The target is a YARHG domain-containing protein from Cyanophyceae, or possibly one domain of it.

Target sequence: MGYGWLSQRRITEAELDGRNALSLDLLRNAVFARHGRRFVNSTLQDYFNSQPWYTPRYNPEQFPARLLTPIERHNVDTILRYQERTGQRYF

Starting nanobody, numbered sequentially along the chain: QVQLVESGGGLVQAGGSLRLSCAASGFTLSDYSSYWYRQAPGKEREWVAAIIVSDDSTRYADSVKGRFTISRDNAKNTVYLQMNSLKPEDTAVYYCNVFNRGGPYIENNYWGQGTQVTVSA

The two are predicted to dock like this:
């Protein structure tokens, strides 16, 4: 499915319930992928390379911080806090 | 070279105790959230315990709460998992993991190779 909703509205932790560790990691990293961030982890890079919407533009160390909107920053932080509370990290 | 090396695993009878160690090199452990995970054969890896870098709080999975204690010795650059009142269902490979943000969009994430814990009836 698409990831556009991560840029459009603030999510809640309840929306993350039922997701496994891999799904949560993909959601968090999709925010960066939507702005063309490349990834050091090859499994992440392969996953996003397979997505028709993904256009790689930036090496990770050169990714412009200003590209993330306040909504996107909120959503990344929300997913990360959920992952810290539940221990659900795949990578 | 960044490295995490787990040790202290082994065979123990139910009701016994073990202390796992995770020695870090190439970075300062107290700059990271530290985690223990475990994976039993045929199961998904599950979280066990954490020390969270942002507030130094400790957290535990419900299945181990009251029996396991995570701690850190900054002088030895080592994180520990004290496991008491062990049960056969605690049998798993135990993995050490550390995570922090090196910058706004940089994640530093390291895993150890794991140490086997086997709890016999």
């Amino acid at each position: 499915m698409g990831y556009g909703w991560l840029s459009q509205r603030r999510i809640t932790e309840a929306e993350l319930d039922g997701r496994n560790a891999l799904s949560l990691d993909l959601l968090r990293n999709a925010v960066f992928a939507r702005h063309g961030r490349r990834f050091v982890n090859s499994t992440l890079q392969d996953y996003f390379n397979s997505q028709p919407w993904y256009t790689p533009r930036y090496n990770p160390e050169q990714f412009p911080a200003r590209l993330l909107t306040p909504i996107e920053r909120h959503n990344v932080d929300t997913i990360l806090r959920y992952q810290e509370r539940t221990g659900q990290r795949y990578f | 070279q960044v490295q995490l090396v787990e040790s202290g695993g082994g065979l123990v009878q139910a009701g016994g105790s073990l202390r796992l160690s995770c020695a870090a090199s190439g970075f300062t452990l107290s700059d990271y959230s530290s985690y223990w995970y475990r994976q039993a054969p045929g199961k998904e890896r599950e979280w066990v315990a954490a020390i969270i870098v942002s507030d130094d709080s400790t957290r535990y999975a419900d299945s181990v709460k009251g029996r396991f204690t995570i701690s850190r010795d900054n002088a030895k650059n080592t994180v520990y998992l004290q496991m008491n009142s062990l049960k056969p269902e605690d049998t798993a490979v135990y993995y050490c993991n550390v995570f922090n943000r090196g910058g706004p969009y940089i994640e530093n994430n390291y895993w150890g190779q794991g140490t086997q814990v086997t709890v016999s009836a």

All structures and binding effects described here are computed, and none has been tested by experiment.

The first trial combines I52L in CDR2 with R101Y in CDR3, and the design ranks far lower than its parent, the starting nanobody. In the parent, I52 only grazes the target's E84, while R101 forms a salt bridge with target D77 and rests against L80. The variant has no reliably modelled pose, and neither swap can be blamed individually. Both are discarded.

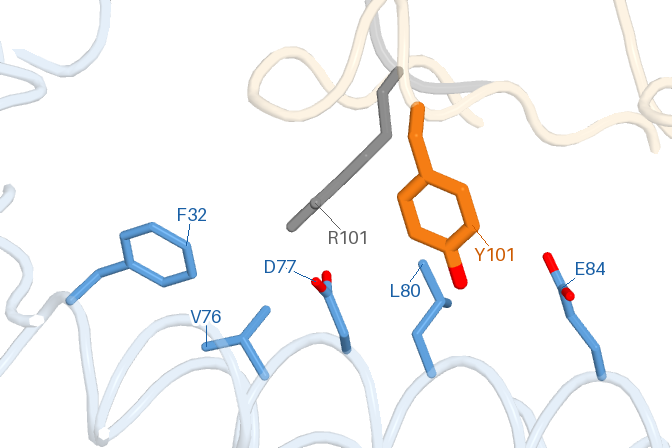
R101Y laid onto the earlier design's pose near target F32, V76, D77 and L80, with the old side chain gray, the new one orange and target residues blue. Only one of the repeated predictions is pictured each time, with dashes for its possible hydrogen bonds; only those that persist from model to model count as bonds in the text.

With S54R and T58S, both in CDR2, the modelled interface improves. Neither original residue holds a steady contact, nor does the new S58, but R54 packs against target R81 and forms a salt bridge with E84. A long, positive side chain reaching an acidic residue on this helix is the likelier explanation, although neither swap is tested alone. The variant becomes the parent.

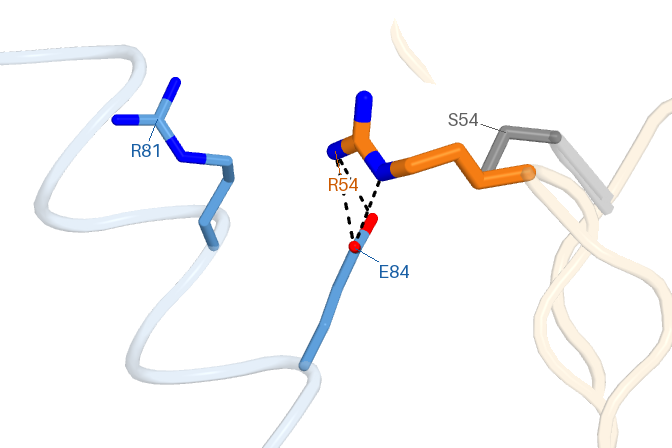
S54R beside target residues R81 and E84.

The third trial pairs Y35R in CDR1 with P104W in CDR3, and predicted affinity decreases sharply. The parent's Y35 lies at the fringe of target E84 and R89, and its P104 just brushes A65. Such faint contacts do not explain why the variant cannot be placed with confidence, though extra charge or bulk may be hard to accommodate. The parent stays.

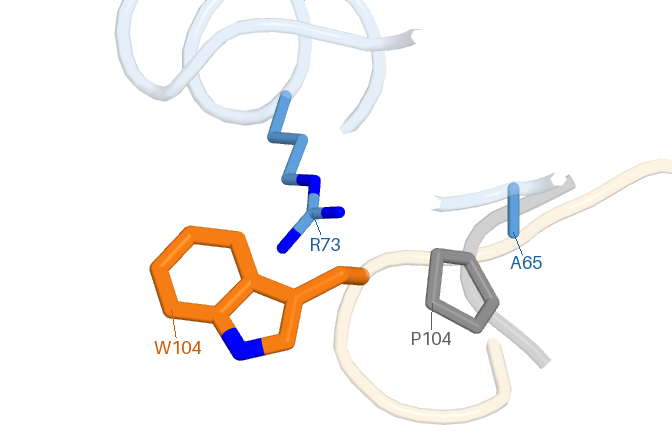
P104W with target residues A65 and R73.

V53A, in CDR2, leaves the ranking essentially unchanged. Neither valine nor alanine engages the target steadily, and the neighbouring R54 loses its packing on target R81 at no evident cost. The swap is not kept.

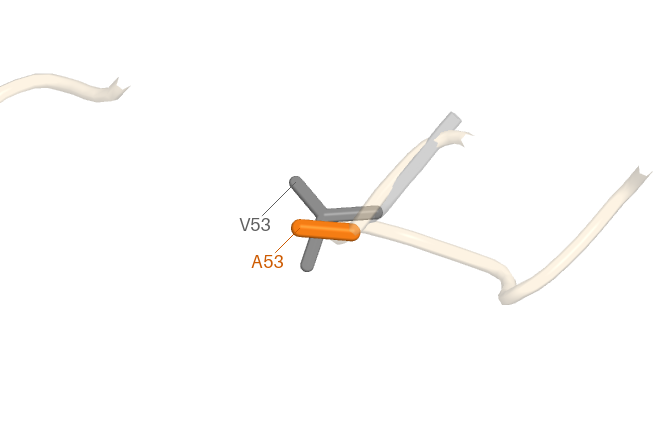
V53A, with no target residue near enough to be drawn.

A design carrying I52N and the CDR3 swap N109F is predicted to bind much more weakly. In this parent, I52 packs on target E84, and N109 hydrogen-bonds to target R89 and the backbone of F91. Phenylalanine has no polar group to replace the asparagine amide, which may contribute to the absence of a trustworthy pose, but I52N could also matter. Neither is retained.

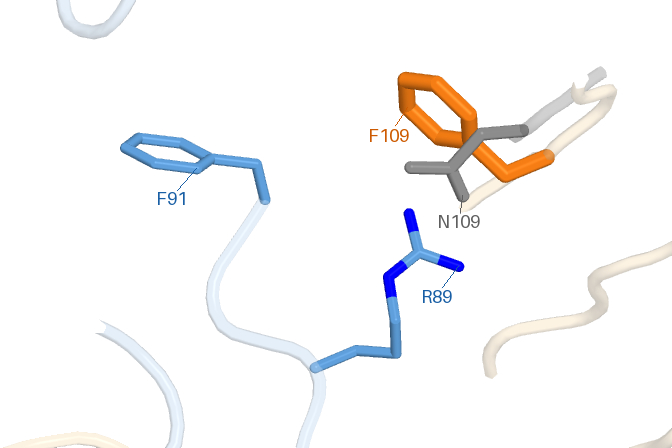
N109F near target residues R89 and F91.

Y105V, in CDR3, is greatly inferior by the score and is set aside. The parent's tyrosine lies against target F32 and A65, whereas the valine variant finds no dependable pose. A short, branched side chain probably cannot cover this nonpolar patch as a broad ring does.

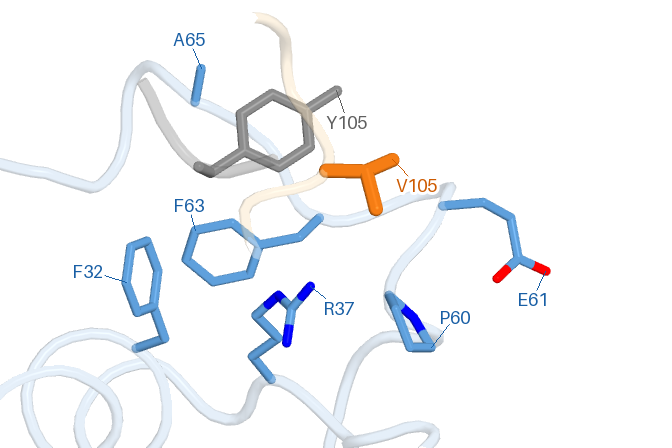
Y105V laid onto the earlier design's pose, near target F32, R37, F63 and A65.

Under N109W alone, the modelled interface deteriorates severely. The asparagine's hydrogen bonds to target R89 and the F91 backbone give way to an uncertain placement of the whole binder. This isolated swap suggests that the target's C-terminal loop favors a compact polar partner over a large ring. N109 remains.

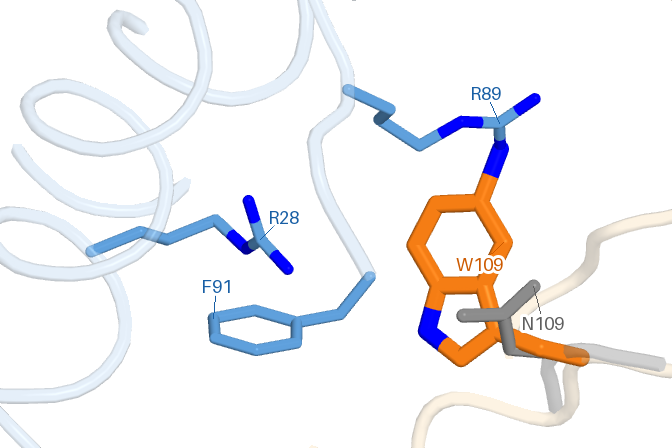
N109W with target residues R28, R89 and F91.

R101K ranks about level with the parent. Lysine reproduces arginine's salt bridge to target D77 and its packing on L80, as suits another long, positive side chain. The binder's Y105 gains a backbone hydrogen bond to target R37 without a clear benefit, and the swap is not adopted.

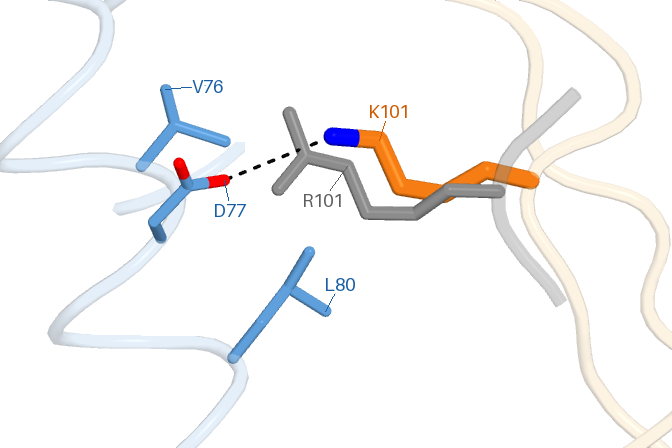
R101K beside target residues V76, D77 and L80.

Together, the CDR3 swaps F99Y and Y105R rank far lower. The parent's F99 packs on target L80 and R89, and its Y105 on F32 and A65. Both swaps bring more polar groups to packing sites, which might explain why no convincing pose emerges, but their effects cannot be separated. Both are dropped.

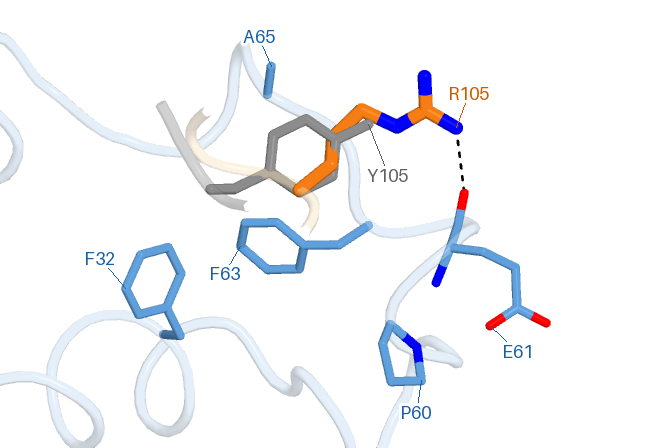
Y105R among target residues F32, P60, E61, F63 and A65.

In the tenth trial, I52L accompanies N109H, and predicted affinity falls steeply. The swaps alter the binder's packing on target E84 and its hydrogen-bonding partner for R89 and F91, and the resulting pose is unreliable. Histidine is polar, but its ring may not reproduce the geometry of an amide. The leucine may equally be responsible, and the parent is unchanged.

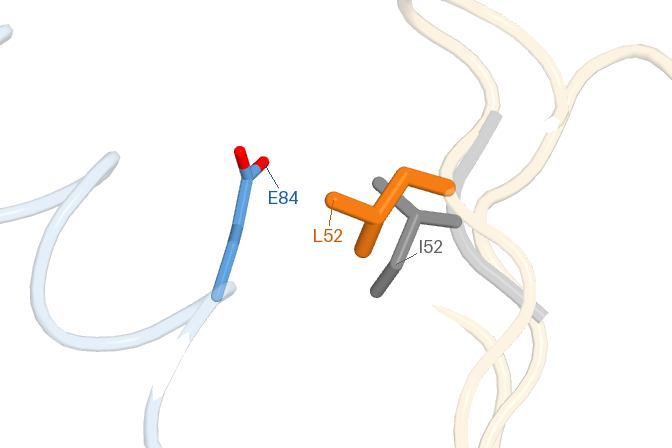
I52L next to target residue E84.

Y105L with E107D, both in CDR3, is inferior by the score. Leucine gives up the tyrosine's packing on target F32 and A65, instead touching F63 and making a backbone hydrogen bond to R37. The binder's E107 forms a salt bridge with target R28, but aspartate, one carbon shorter, loses it and merely skims N29 and R37. A new salt bridge from binder R54 to target D77 apparently does not compensate. Either swap may account for the decline, and neither is kept.

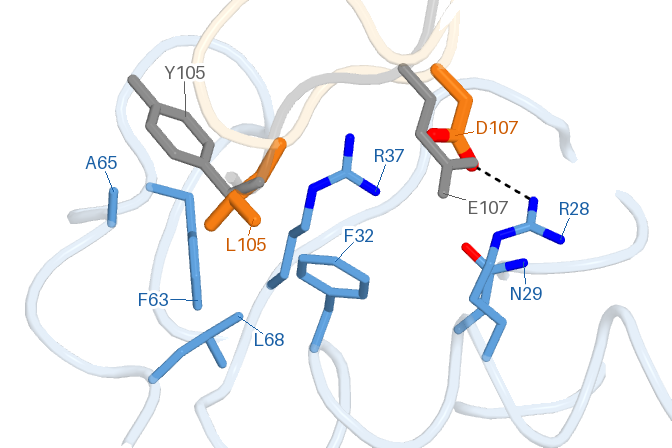
Y105L and E107D with target residues R28, N29, F32, R37, F63 and A65.

R101Y, now made alone, is predicted to bind much more tightly. Arginine's salt bridge to target D77 disappears, but tyrosine keeps the L80 contact, adds packing on R28, F32 and V76, and hydrogen-bonds to R28. The ring seems to fill a largely nonpolar site between helices, with its hydroxyl available for the polar edge. Meanwhile, binder R54 takes over the pairing with D77. The contrast with the first trial could reflect the absence of I52L, the presence of R54 and S58, or both. This design becomes the parent.

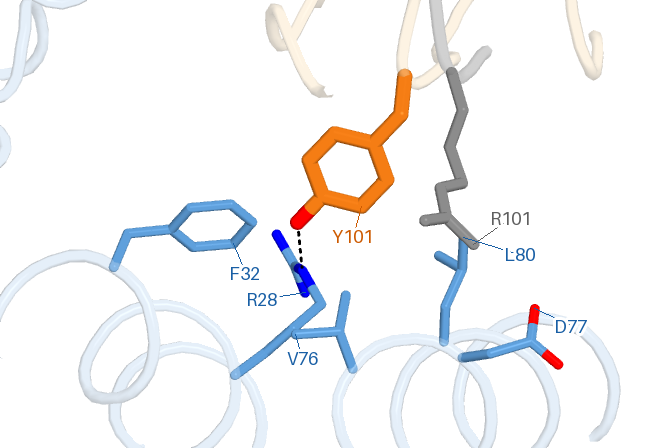
R101Y among target residues R28, F32, V76, D77 and L80.

The modelled interface deteriorates markedly with E107F. The glutamate's salt bridge to target R28 is replaced by a glancing contact with R37. The binder's Y101 also loses its hydrogen bond to R28 and its packing on R28 and F32, suggesting that E107 helps organize the site around the tyrosine. The glutamate is retained.

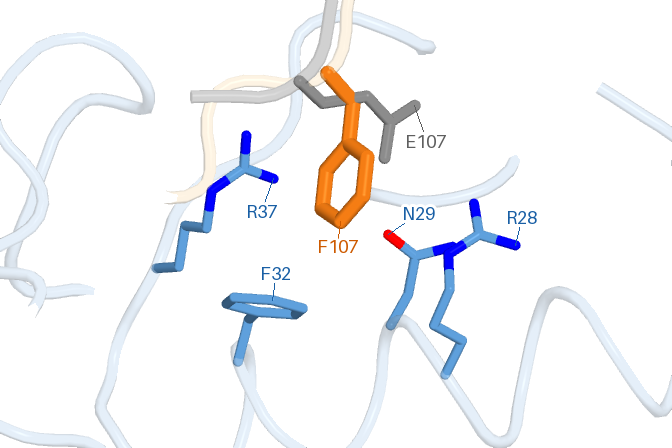
E107F near target residues R28, N29, F32 and R37.

Predicted affinity increases with P104N. Proline hardly reaches target A65, whereas asparagine packs against it. No new hydrogen bond appears, so the gain may come from a closer fit, perhaps helped by freeing the CDR3 backbone from proline's constraint. The swap is carried forward.

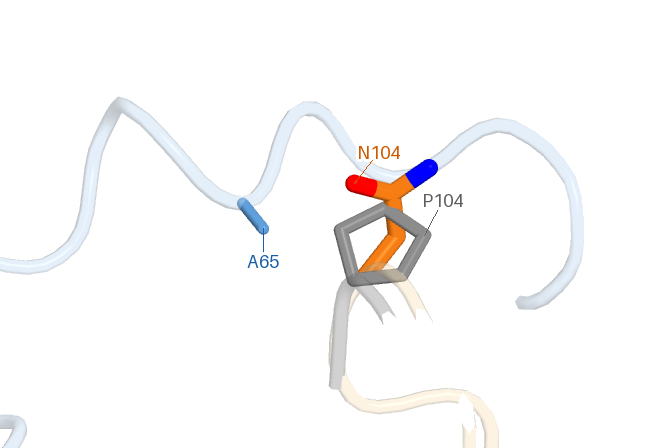
P104N beside target residue A65.

F99L ranks far below the new parent. Phenylalanine spans target L80 and R89, but the smaller leucine reaches only R89. Elsewhere, binder Y101 loses its packing on target R28 and F32, and binder R54 its salt bridge to D77. New contacts form, from binder Y37 to target R89 and from binder Y105 to target V76 and D77, yet they appear insufficient. The ring probably supports the surrounding interface, and F99 stays.

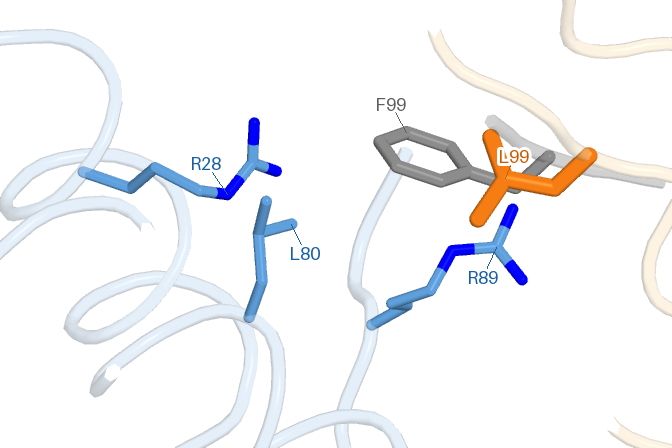
F99L with target residues R28, L80 and R89.

Combining R59T in CDR2 with Y105S gives a design predicted to bind far more weakly. Position 59 is marginal in both, with arginine grazing target E84 and R85, and threonine only E84. The parent's Y105, however, packs on target F32, L68 and R73 and makes a backbone hydrogen bond to R37, while serine holds no steady contact. Binder Y101 also loses its hold on target R28, and N104 its packing on A65. Removal of the ring is the likelier cause, consistent with Y105V, though it is not isolated here. Both swaps are discarded.

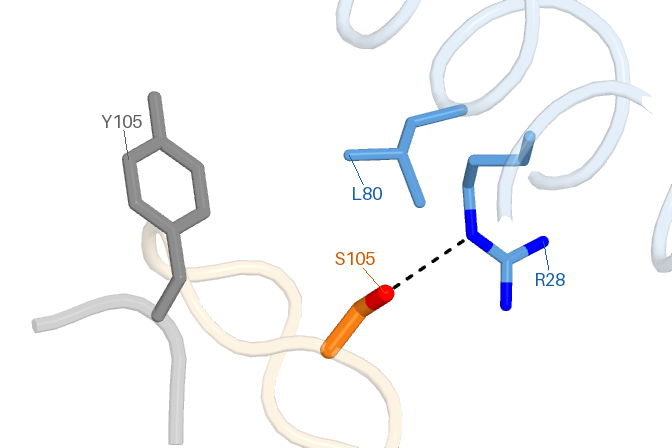
Y105S with the old binder laid onto the new pose, showing target R28 and L80.

The best design overall carries S54R, T58S, R101Y and P104N. It ranks far higher than the starting nanobody, and its interface is predicted with confidence.

Final sequence: QVQLVESGGGLVQAGGSLRLSCAASGFTLSDYSSYWYRQAPGKEREWVAAIIVRDDSSRYADSVKGRFTISRDNAKNTVYLQMNSLKPEDTAVYYCNVFNYGGNYIENNYWGQGTQVTVSA

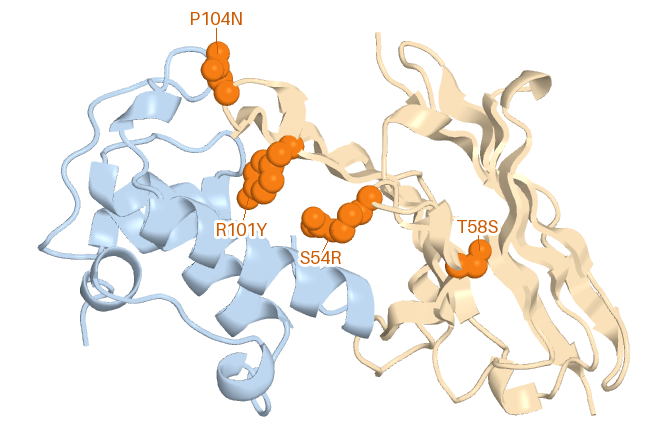
The whole final complex, with the target pale blue, the binder pale orange and side chains that differ from the start as orange spheres.

The predictions favor aromatic CDR3 side chains against this target's helices: F99 on target L80 and R89, Y101 on R28, F32, V76 and L80, and Y105 on F32, L68 and R73. Beside them, asparagine at binder position 104 fits against target A65 better than proline. Complementary charges flank this core, with binder E107 paired to target R28, and binder R54 to target D77 and E84, next to the packing of binder I52 on E84.

The target's C-terminal stretch appears to want hydrogen-bonding partners together with flat rings. Binder N97 bonds to target R89, while binder Y37, R45 and N109 bond to the backbone of target G87, Y90 and F91, respectively. The framework's W47 covers target T86 and G87, and its W111 covers F91.

In the binder, the predictions argue against shrinking the rings at 99 and 105, removing the acid at 107, or placing a bulky ring at 109. Swaps at 52 also fare poorly, though they are only ever tested alongside others. Positions 53 and 58 make no steady contact and seem more tolerant.